Designing a minibinder for a DUF3303 protein

Our target is a DUF3303 domain-containing protein from a Nitrososphaeria archaeon, and the sequence may be just one domain of it.

Target sequence: MRKNMLFMAYWELNPQKDIREVGKVAVELRKSGKWPVDGVKIVSWYMTPSTPFWGTIVYEAENEESVFKNLLAWLNAMPGIFTTYKIAPVLPVEKAIPLALL

The site is a helical face with a neighbouring loop and strands. We begin with a 78-residue minibinder.

Starting sequence: GFDLKEVLEEMKEAAKENDVDRAMSLIFQFLMNVDEALDDDDDDDDEENAEIIEEIFDLAEKLMDAILDGKDLAAVLQ

Backbone model:
């Protein structure tokens, strides 16, 4: 199989949300198969260990649409969870820099 | 690699000790790593692994409920 693309999601949690409740939602979404959606794998998942809580997830996926569905799963389960959410395709820096110079 | 049986046993131990921090850590360790545990091609383990994964998810749900309710985690084990 061809290797999928990598997408990085940068996120910041709404400070009014309880991190323990976020954890419960994560368990529910993973158990139900709603996150990650079929065809998407979590490659890395990092979060700051104290407030303000922010972090990154790197997904391996075929396209941006499939990764966007992962955001929708979280927004449906916990509206207002993120104060910031950004997602973009990413490459190793040695590949990204030459493209940026075009 | 990632040992599903070891994680389940450690989650039960954390619950017996009412160790919320360790329980949360184990739950997220599982959530991050469960896909890699499923990539093993050993056909003999597939059904056993699925049963263990379901047990871990059920325990994780009960532990999260207890954590949110401020209840003793050992009660989840009965």
């Amino acid at each position: 199989m061809r290797k999928n693309m990598l997408f990085m999601a940068y996120w910041e949690l709404n400070p009014q949300k309880d991190i323990r409740e976020v954890g419960k939602v994560a368990v529910e979404l993973r158990k139900s198969g709603k996150w990650p959606v079929d065809g998407v794998k979590i490659v890395s998942w990092y979060m700051t260990p104290s407030t303000p809580f922010w972090g990154t997830i790197v997904y391996e996926a075929e396209n941006e649409e499939s990764v966007f569905k992962n955001l929708l799963a979280w927004l449906n389960a916990m509206p207002g969870i993120f104060t910031t959410y950004k997602i973009a395709p990413v490459l190793p820096v040695e590949k990204a820099i030459p493209l940026a110079l075009l | 690699g990632f040992d599903l049986k070891e994680v389940l046993e450690e989650m039960k131990e954390a619950a017996k000790e009412n160790d919320v921090d360790r329980a949360m850590s184990l739950i997220f360790q599982f959530l991050m790593n469960v896909d890699e545990a499923l990539d093993d091609d050993d056909d003999d383990d597939d059904e056993e692994n699925a049963e263990i994964i379901e047990e871990i998810f059920d325990l994780a749900e009960k532990l999260m409920d207890a954590i949110l309710d401020g209840k003793d985690l050992a009660a989840v084990l009965q």

The target's helix runs through Arg20, Gly23, Lys24, Val27, Arg30 and Lys31, with Lys41 and Trp45 on the strands. The binder meets it with its second and third helices. Every structure and binding outcome here is predicted, not measured. Throughout, the changed residues are the binder's, and the partners they touch are the target's.

We start with D35W, D39A, A60I and E61Y. Asp35, Asp39 and Glu61 form salt bridges with Arg30, Lys41 and Lys31, while Ala60 touches Val27. This mutant scores a large loss in predicted affinity. The new tryptophan and tyrosine find hydrogen bonds, but all three bridges vanish and the binder shifts. Added bulk seems a poor trade for charge pairing.

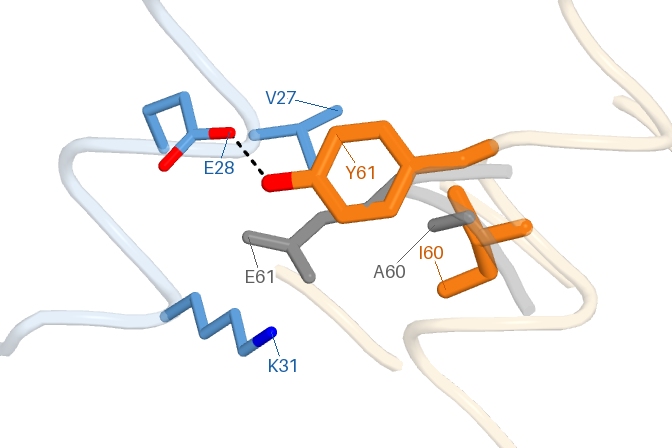
E61Y and A60I near target Val27, Glu28 and Lys31, with old side chains gray, new ones orange and target residues blue. The close-ups each come from a single predicted structure, whose polar contacts are dashed; some don't hold up in repeat predictions, and the text doesn't count them.

Next come F57Y and A75E. Phe57 rests against Arg30 and Lys31, and Ala75 has no steady partner. The model flags a possible no-op for affinity, so we keep the starting design. Tyrosine preserves the ring's contacts, though binder Asp39 loses its bridge to Lys41.

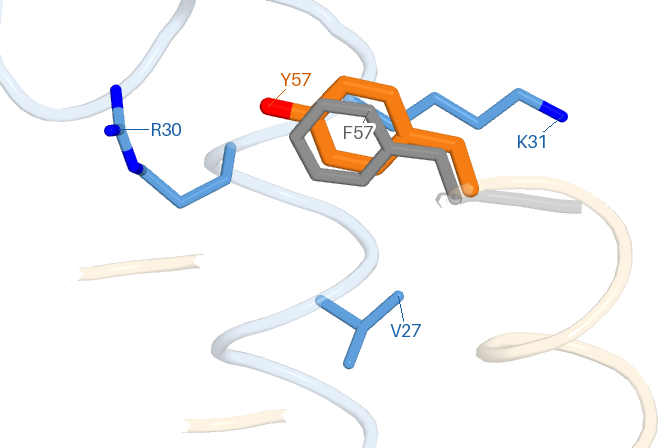
F57Y beside target Val27, Arg30 and Lys31.

Now take M24F, F57Y and L68V. Met24 grazes Arg20, Phe57 lies against Arg30 and Lys31, and Leu68 meets Arg20, Glu21 and Lys24. Predicted binding is improved, and this mutant becomes the current lead. Tyr57 and Val68 keep the same partners, while Phe24 covers Arg20 and Gly23. Glycine leaves room for a ring, which may help, but the three changes share the credit.

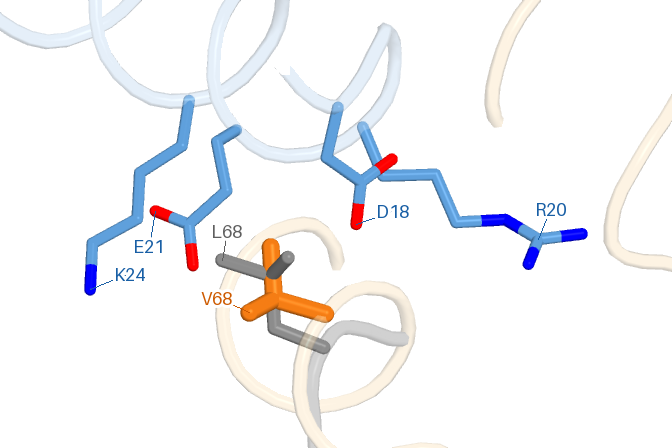
L68V among target Asp18, Arg20, Glu21 and Lys24.

L31F and M64Y alter two central residues. Leu31 touches Ala26, Val27 and Arg30, and Met64 spans Gly23, Lys24 and Val27. For this pair, modelled binding is much lower. Tyr64 gains a hydrogen bond to Arg20's backbone, but Phe31 loses Ala26, and binder Phe24 and Phe28 both leave Gly23. The extra rings probably crowd the interface.

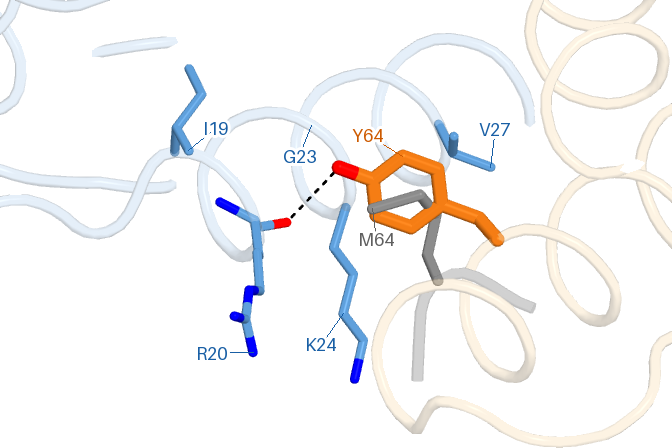
M64Y with target Ile19, Arg20, Gly23, Lys24 and Val27.

Consider Y57F, D65E and V68F. Tyr57 contacts Arg30 and Lys31, Asp65 pairs with Lys24, and Val68 sits against Arg20, Glu21 and Lys24. The computed result is a large loss in affinity, with no reliable placement of the binder. Phe57 was tolerated earlier, so suspicion falls on the larger residues at 65 and 68.

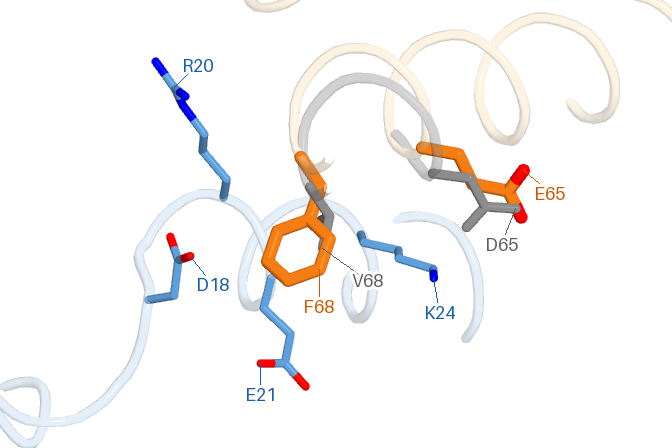
V68F and D65E near target Asp18, Arg20, Glu21 and Lys24.

The next mutant carries F24L, F28Y, E61D and D65N. Both phenylalanines cover Gly23, with Phe28 also reaching Ala26 and Trp45, while the acids pair with Lys31 and Lys24. The model flags a possible large affinity loss. Leu24 loses steady contact, Asp61 sits near the like-charged Glu28, and Asn65 keeps only a hydrogen bond. Tyr28 bonds to Gly23's backbone, apparently too little compensation.

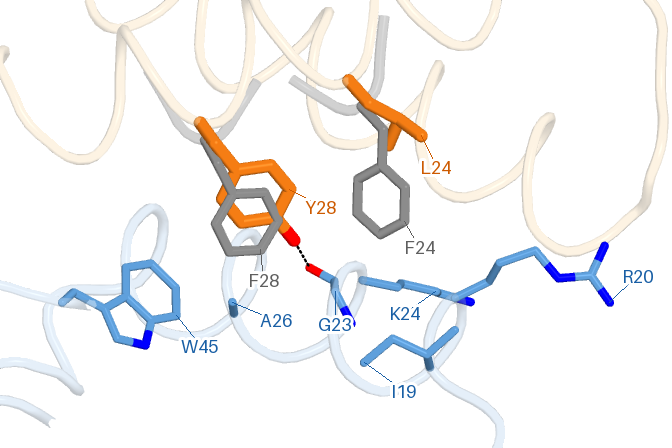
F28Y and F24L with target Ile19, Arg20, Gly23, Lys24, Ala26 and Trp45.

Y57E and V68M replace the ring on Arg30 and Lys31 and the valine on Arg20, Glu21 and Lys24. Predicted binding is severely impaired, and the model cannot settle on an arrangement. Glutamate complements those basic residues in charge, but may not replace a ring lying along their carbon chains. Methionine could also be responsible.

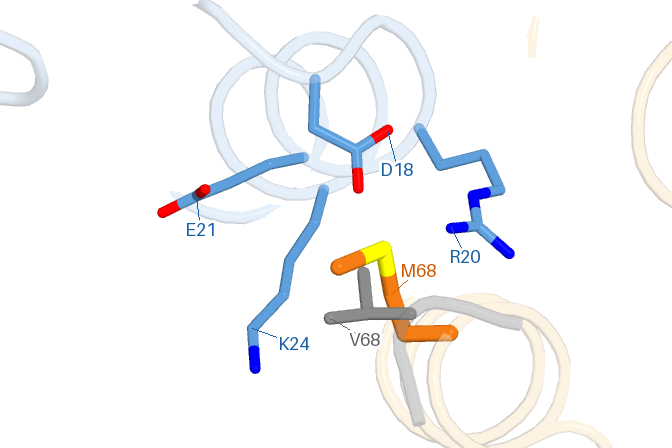
V68M near target Asp18, Arg20, Glu21 and Lys24.

Then we have L31D, D35E, E61M and I67W. Leu31 contacts Ala26, Val27 and Arg30, Asp35 and Glu61 bridge to Arg30 and Lys31, and Ile67 touches Arg20. Here, expected binding is far lower, again without a trustworthy docking. Putting a charge on a nonpolar patch is one plausible cause among four changes.

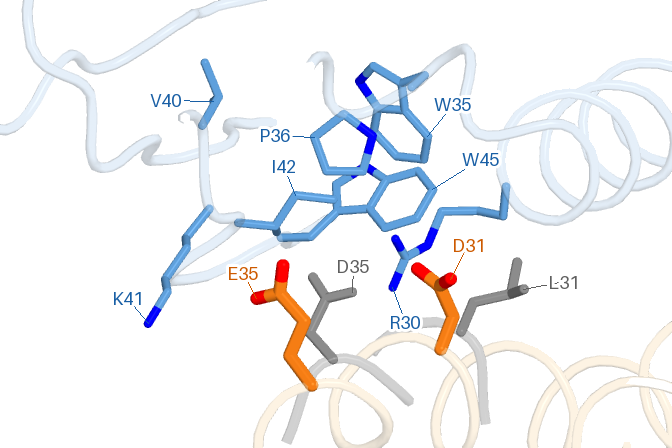
L31D and D35E, overlaid on the earlier design's pose, with target Arg30, Trp35, Pro36, Val40, Lys41, Ile42 and Trp45.

L31I, D35G and D58E revisit Leu31 on Ala26, Val27 and Arg30, and Asp35 paired with Arg30. Asp58 only brushes Lys31. This mutant scores a loss in predicted affinity. Ile31 keeps its partners and adds target Trp35, and Glu58 remains marginal. Gly35 cannot form the salt bridge and tends to loosen a helix, making it the likelier cause.

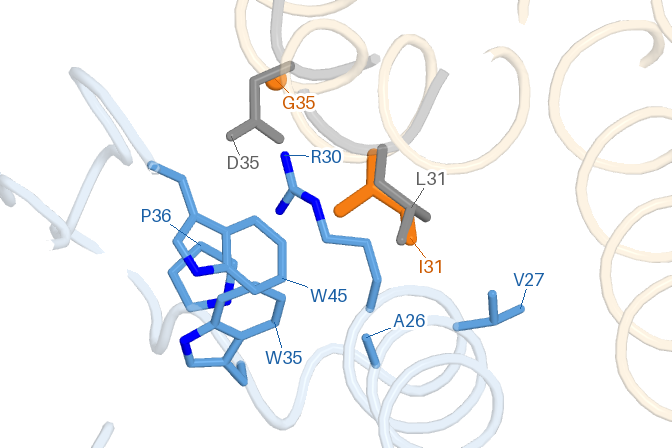
L31I and D35G with target Ala26, Val27, Arg30, Trp35, Pro36 and Trp45.

Now for F24M and M32N. Phe24 covers Arg20 and Gly23, and Met32 lies across Ile42, Ser44 and Trp45. The model flags a possible affinity gain, and both changes enter the current lead. Met24 retains only Arg20, Asn32 just skims Trp45, and binder Leu31 now reaches Trp45. Perhaps the smaller residue at 32 lets the helix settle, though the contacts don't clearly explain the gain.

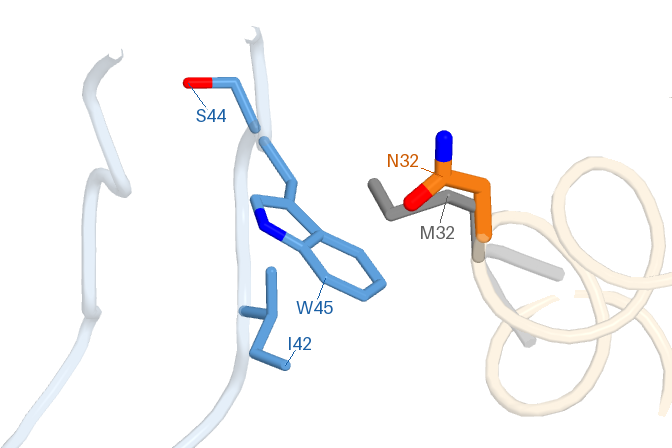
M32N beside target Ile42, Ser44 and Trp45.

M24F and N33G change the methionine on Arg20 and an asparagine with no steady partner. Modelled binding is impaired. Phe24 regains Gly23, and Gly33 makes no lasting contact. Glycine may weaken the helix, but we cannot separate the two effects.

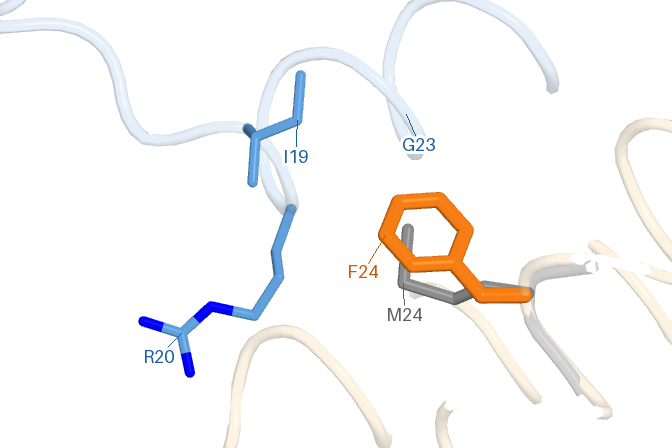
M24F near target Ile19, Arg20 and Gly23.

With L31E and D58H, we replace the leucine on Ala26, Val27, Arg30 and Trp45, and an aspartate now bridging to Lys31. Computed binding is much lower. Glu31 lets go of Ala26 and Trp45, and His58 loses the bridge. As with aspartate, an acid at 31 probably suits this nonpolar patch poorly.

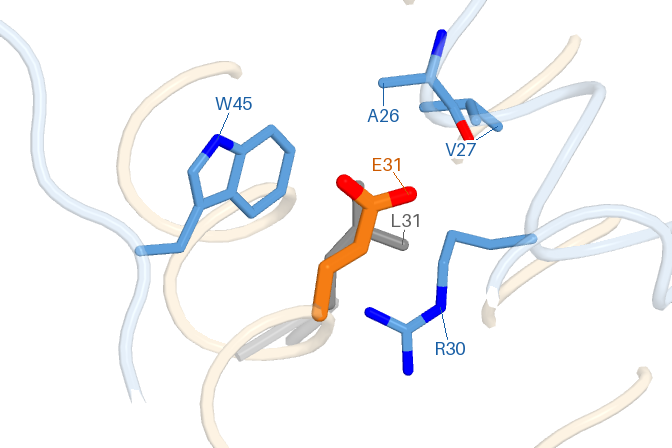
L31E with target Ala26, Val27, Arg30 and Trp45.

G1A, D43G and E54S involve residues with no steady target contact. The prediction is essentially no change in affinity, and the current lead stays. The replacements make no steady contacts either, and this glycine falls in a loop, where flexibility is usually tolerated.

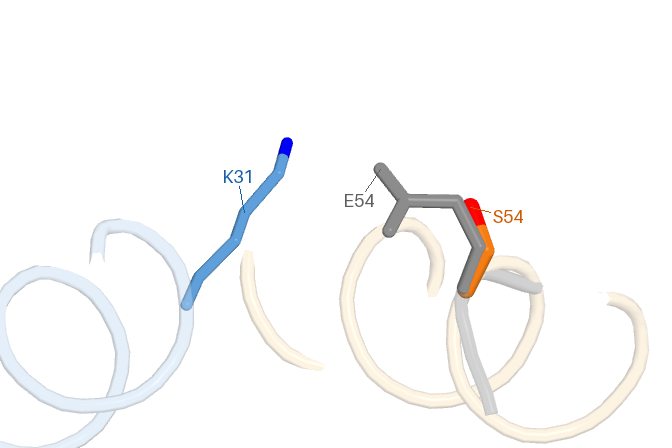
E54S and target Lys31.

Turn to Y57R and E61D. Tyr57 lies on Arg30 and Lys31, while Glu61 pairs with Lys31 close to Glu28. The model flags a possible steep drop in affinity. Asp61 keeps the bridge, but Arg57 loses Arg30, and binder Ala60 comes away from Val27. A positive charge is probably unwelcome here, although the shorter acid may contribute.

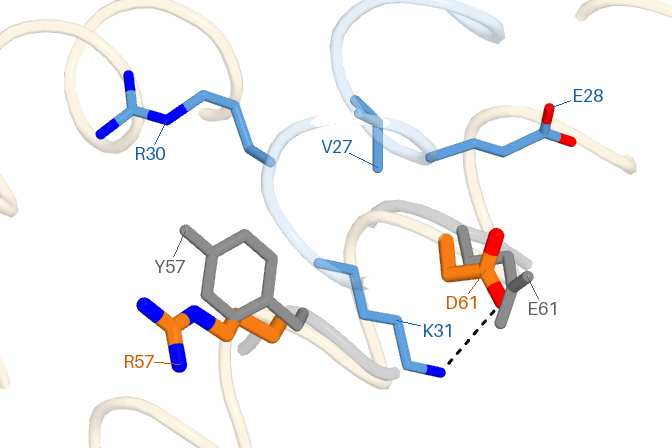
E61D and Y57R near target Val27, Glu28, Arg30 and Lys31.

A60V and V68A enlarge the residue on Val27 and shrink the one on Arg20, Glu21 and Lys24. Predicted binding is badly impaired. Val60 still meets Val27, while Ala68 hardly reaches its three partners. We may be seeing crowding at one position, a gap at the other, or both.

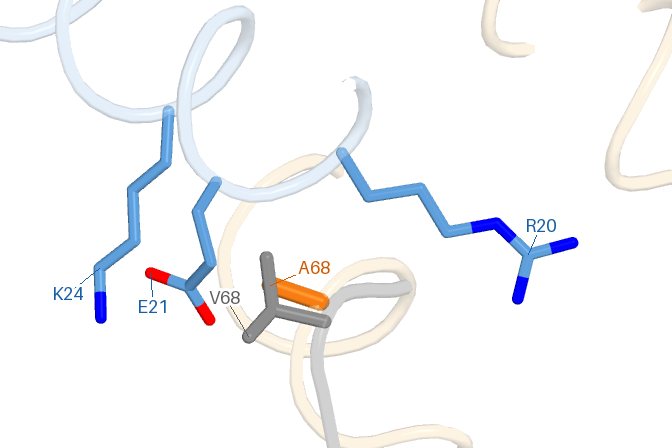
V68A beside target Arg20, Glu21 and Lys24.

Next are M24F, F28M, D39E and I53V. Met24 touches Arg20, Phe28 spans Gly23, Ala26 and Trp45, and neither Asp39 nor Ile53 has a steady partner. Expected binding is higher, and all four join the current lead. Phe24 now covers Ile19, Arg20 and Gly23, Met28 keeps only Gly23, and Val53 remains uninvolved. The longer Glu39 bridges to Lys41. That bridge and the relocated ring are plausible contributors, though neither is tested alone.

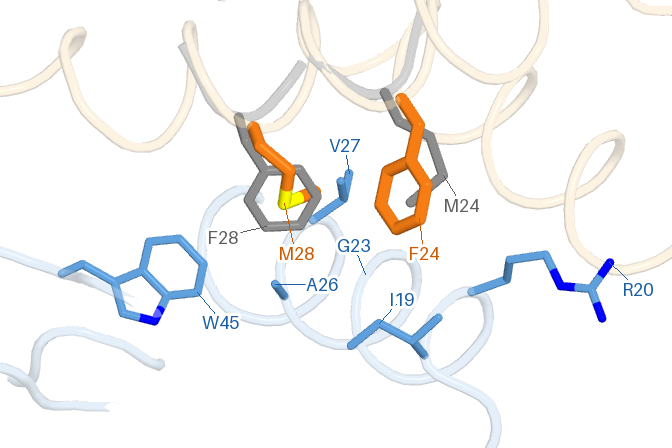
F28M and M24F with target Ile19, Arg20, Gly23, Ala26, Val27 and Trp45.

Take N32F, D35E and V68D. Asn32 skims Trp45, Asp35 pairs with Arg30, and Val68 rests on Arg20, Glu21 and Lys24. This mutant scores a large loss in predicted affinity. Phe32 spreads over the strand from Ile42 to Trp45, and Glu35 keeps the bridge. Asp68, however, gives up its packing and sits near the acidic Asp18 and Glu21, so repulsion is a likely factor.

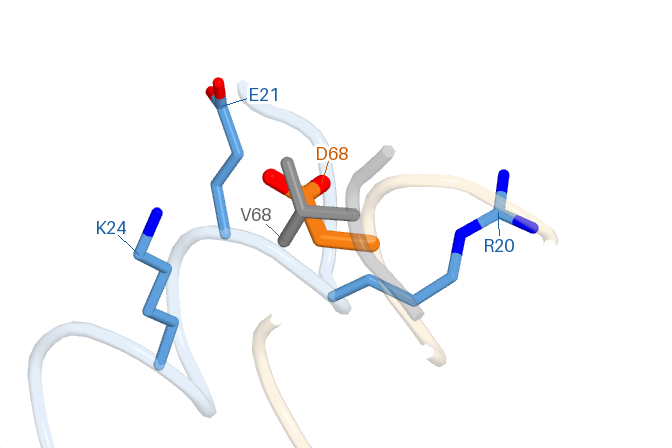
V68D near target Arg20, Glu21 and Lys24.

The best design is therefore the current lead, carrying M24F, F28M, M32N, D39E, I53V, F57Y and L68V. It is predicted to bind far better than the start, with a confidently modelled interface.

Final sequence: GFDLKEVLEEMKEAAKENDVDRAFSLIMQFLNNVDEALEDDDDDDDEENAEIVEEIYDLAEKLMDAIVDGKDLAAVLQ

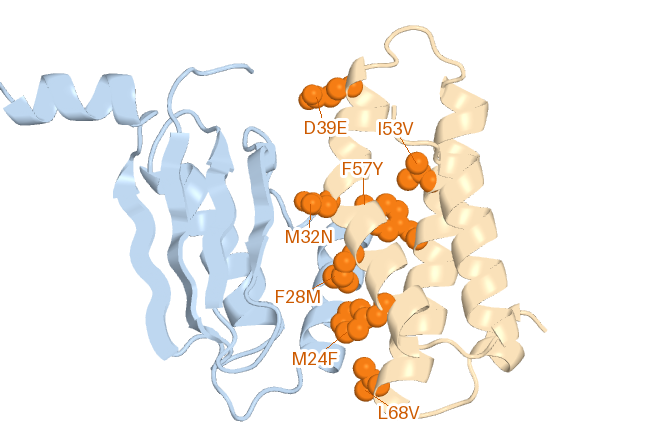
The whole final complex, with the target pale blue, the binder pale orange and side chains that differ from the start as orange spheres.

So what does this target want? The predictions favor a snug nonpolar centre: binder Phe24 and Met28 over target Gly23, Leu31 against Ala26, Val27 and Trp45, a small Ala60 on Val27, and a flexible Met64 along the helix. They favor an aromatic ring at 57 against Arg30 and Lys31, and branched nonpolar residues at 67 and 68 beside Arg20. Around these, they favor acids facing the target's bases: Asp35 to Arg30, Glu39 to Lys41, Asp58 and Glu61 to Lys31, and Asp65 to Lys24.

Because the changes come in groups, the warnings are tentative. The predictions argue against charges at binder positions 31, 57 and 68, added bulk at 31, 60 and 64, glycine within the second helix, and giving up the salt bridges. Extra contact alone, as at position 32, does not ensure better predicted binding.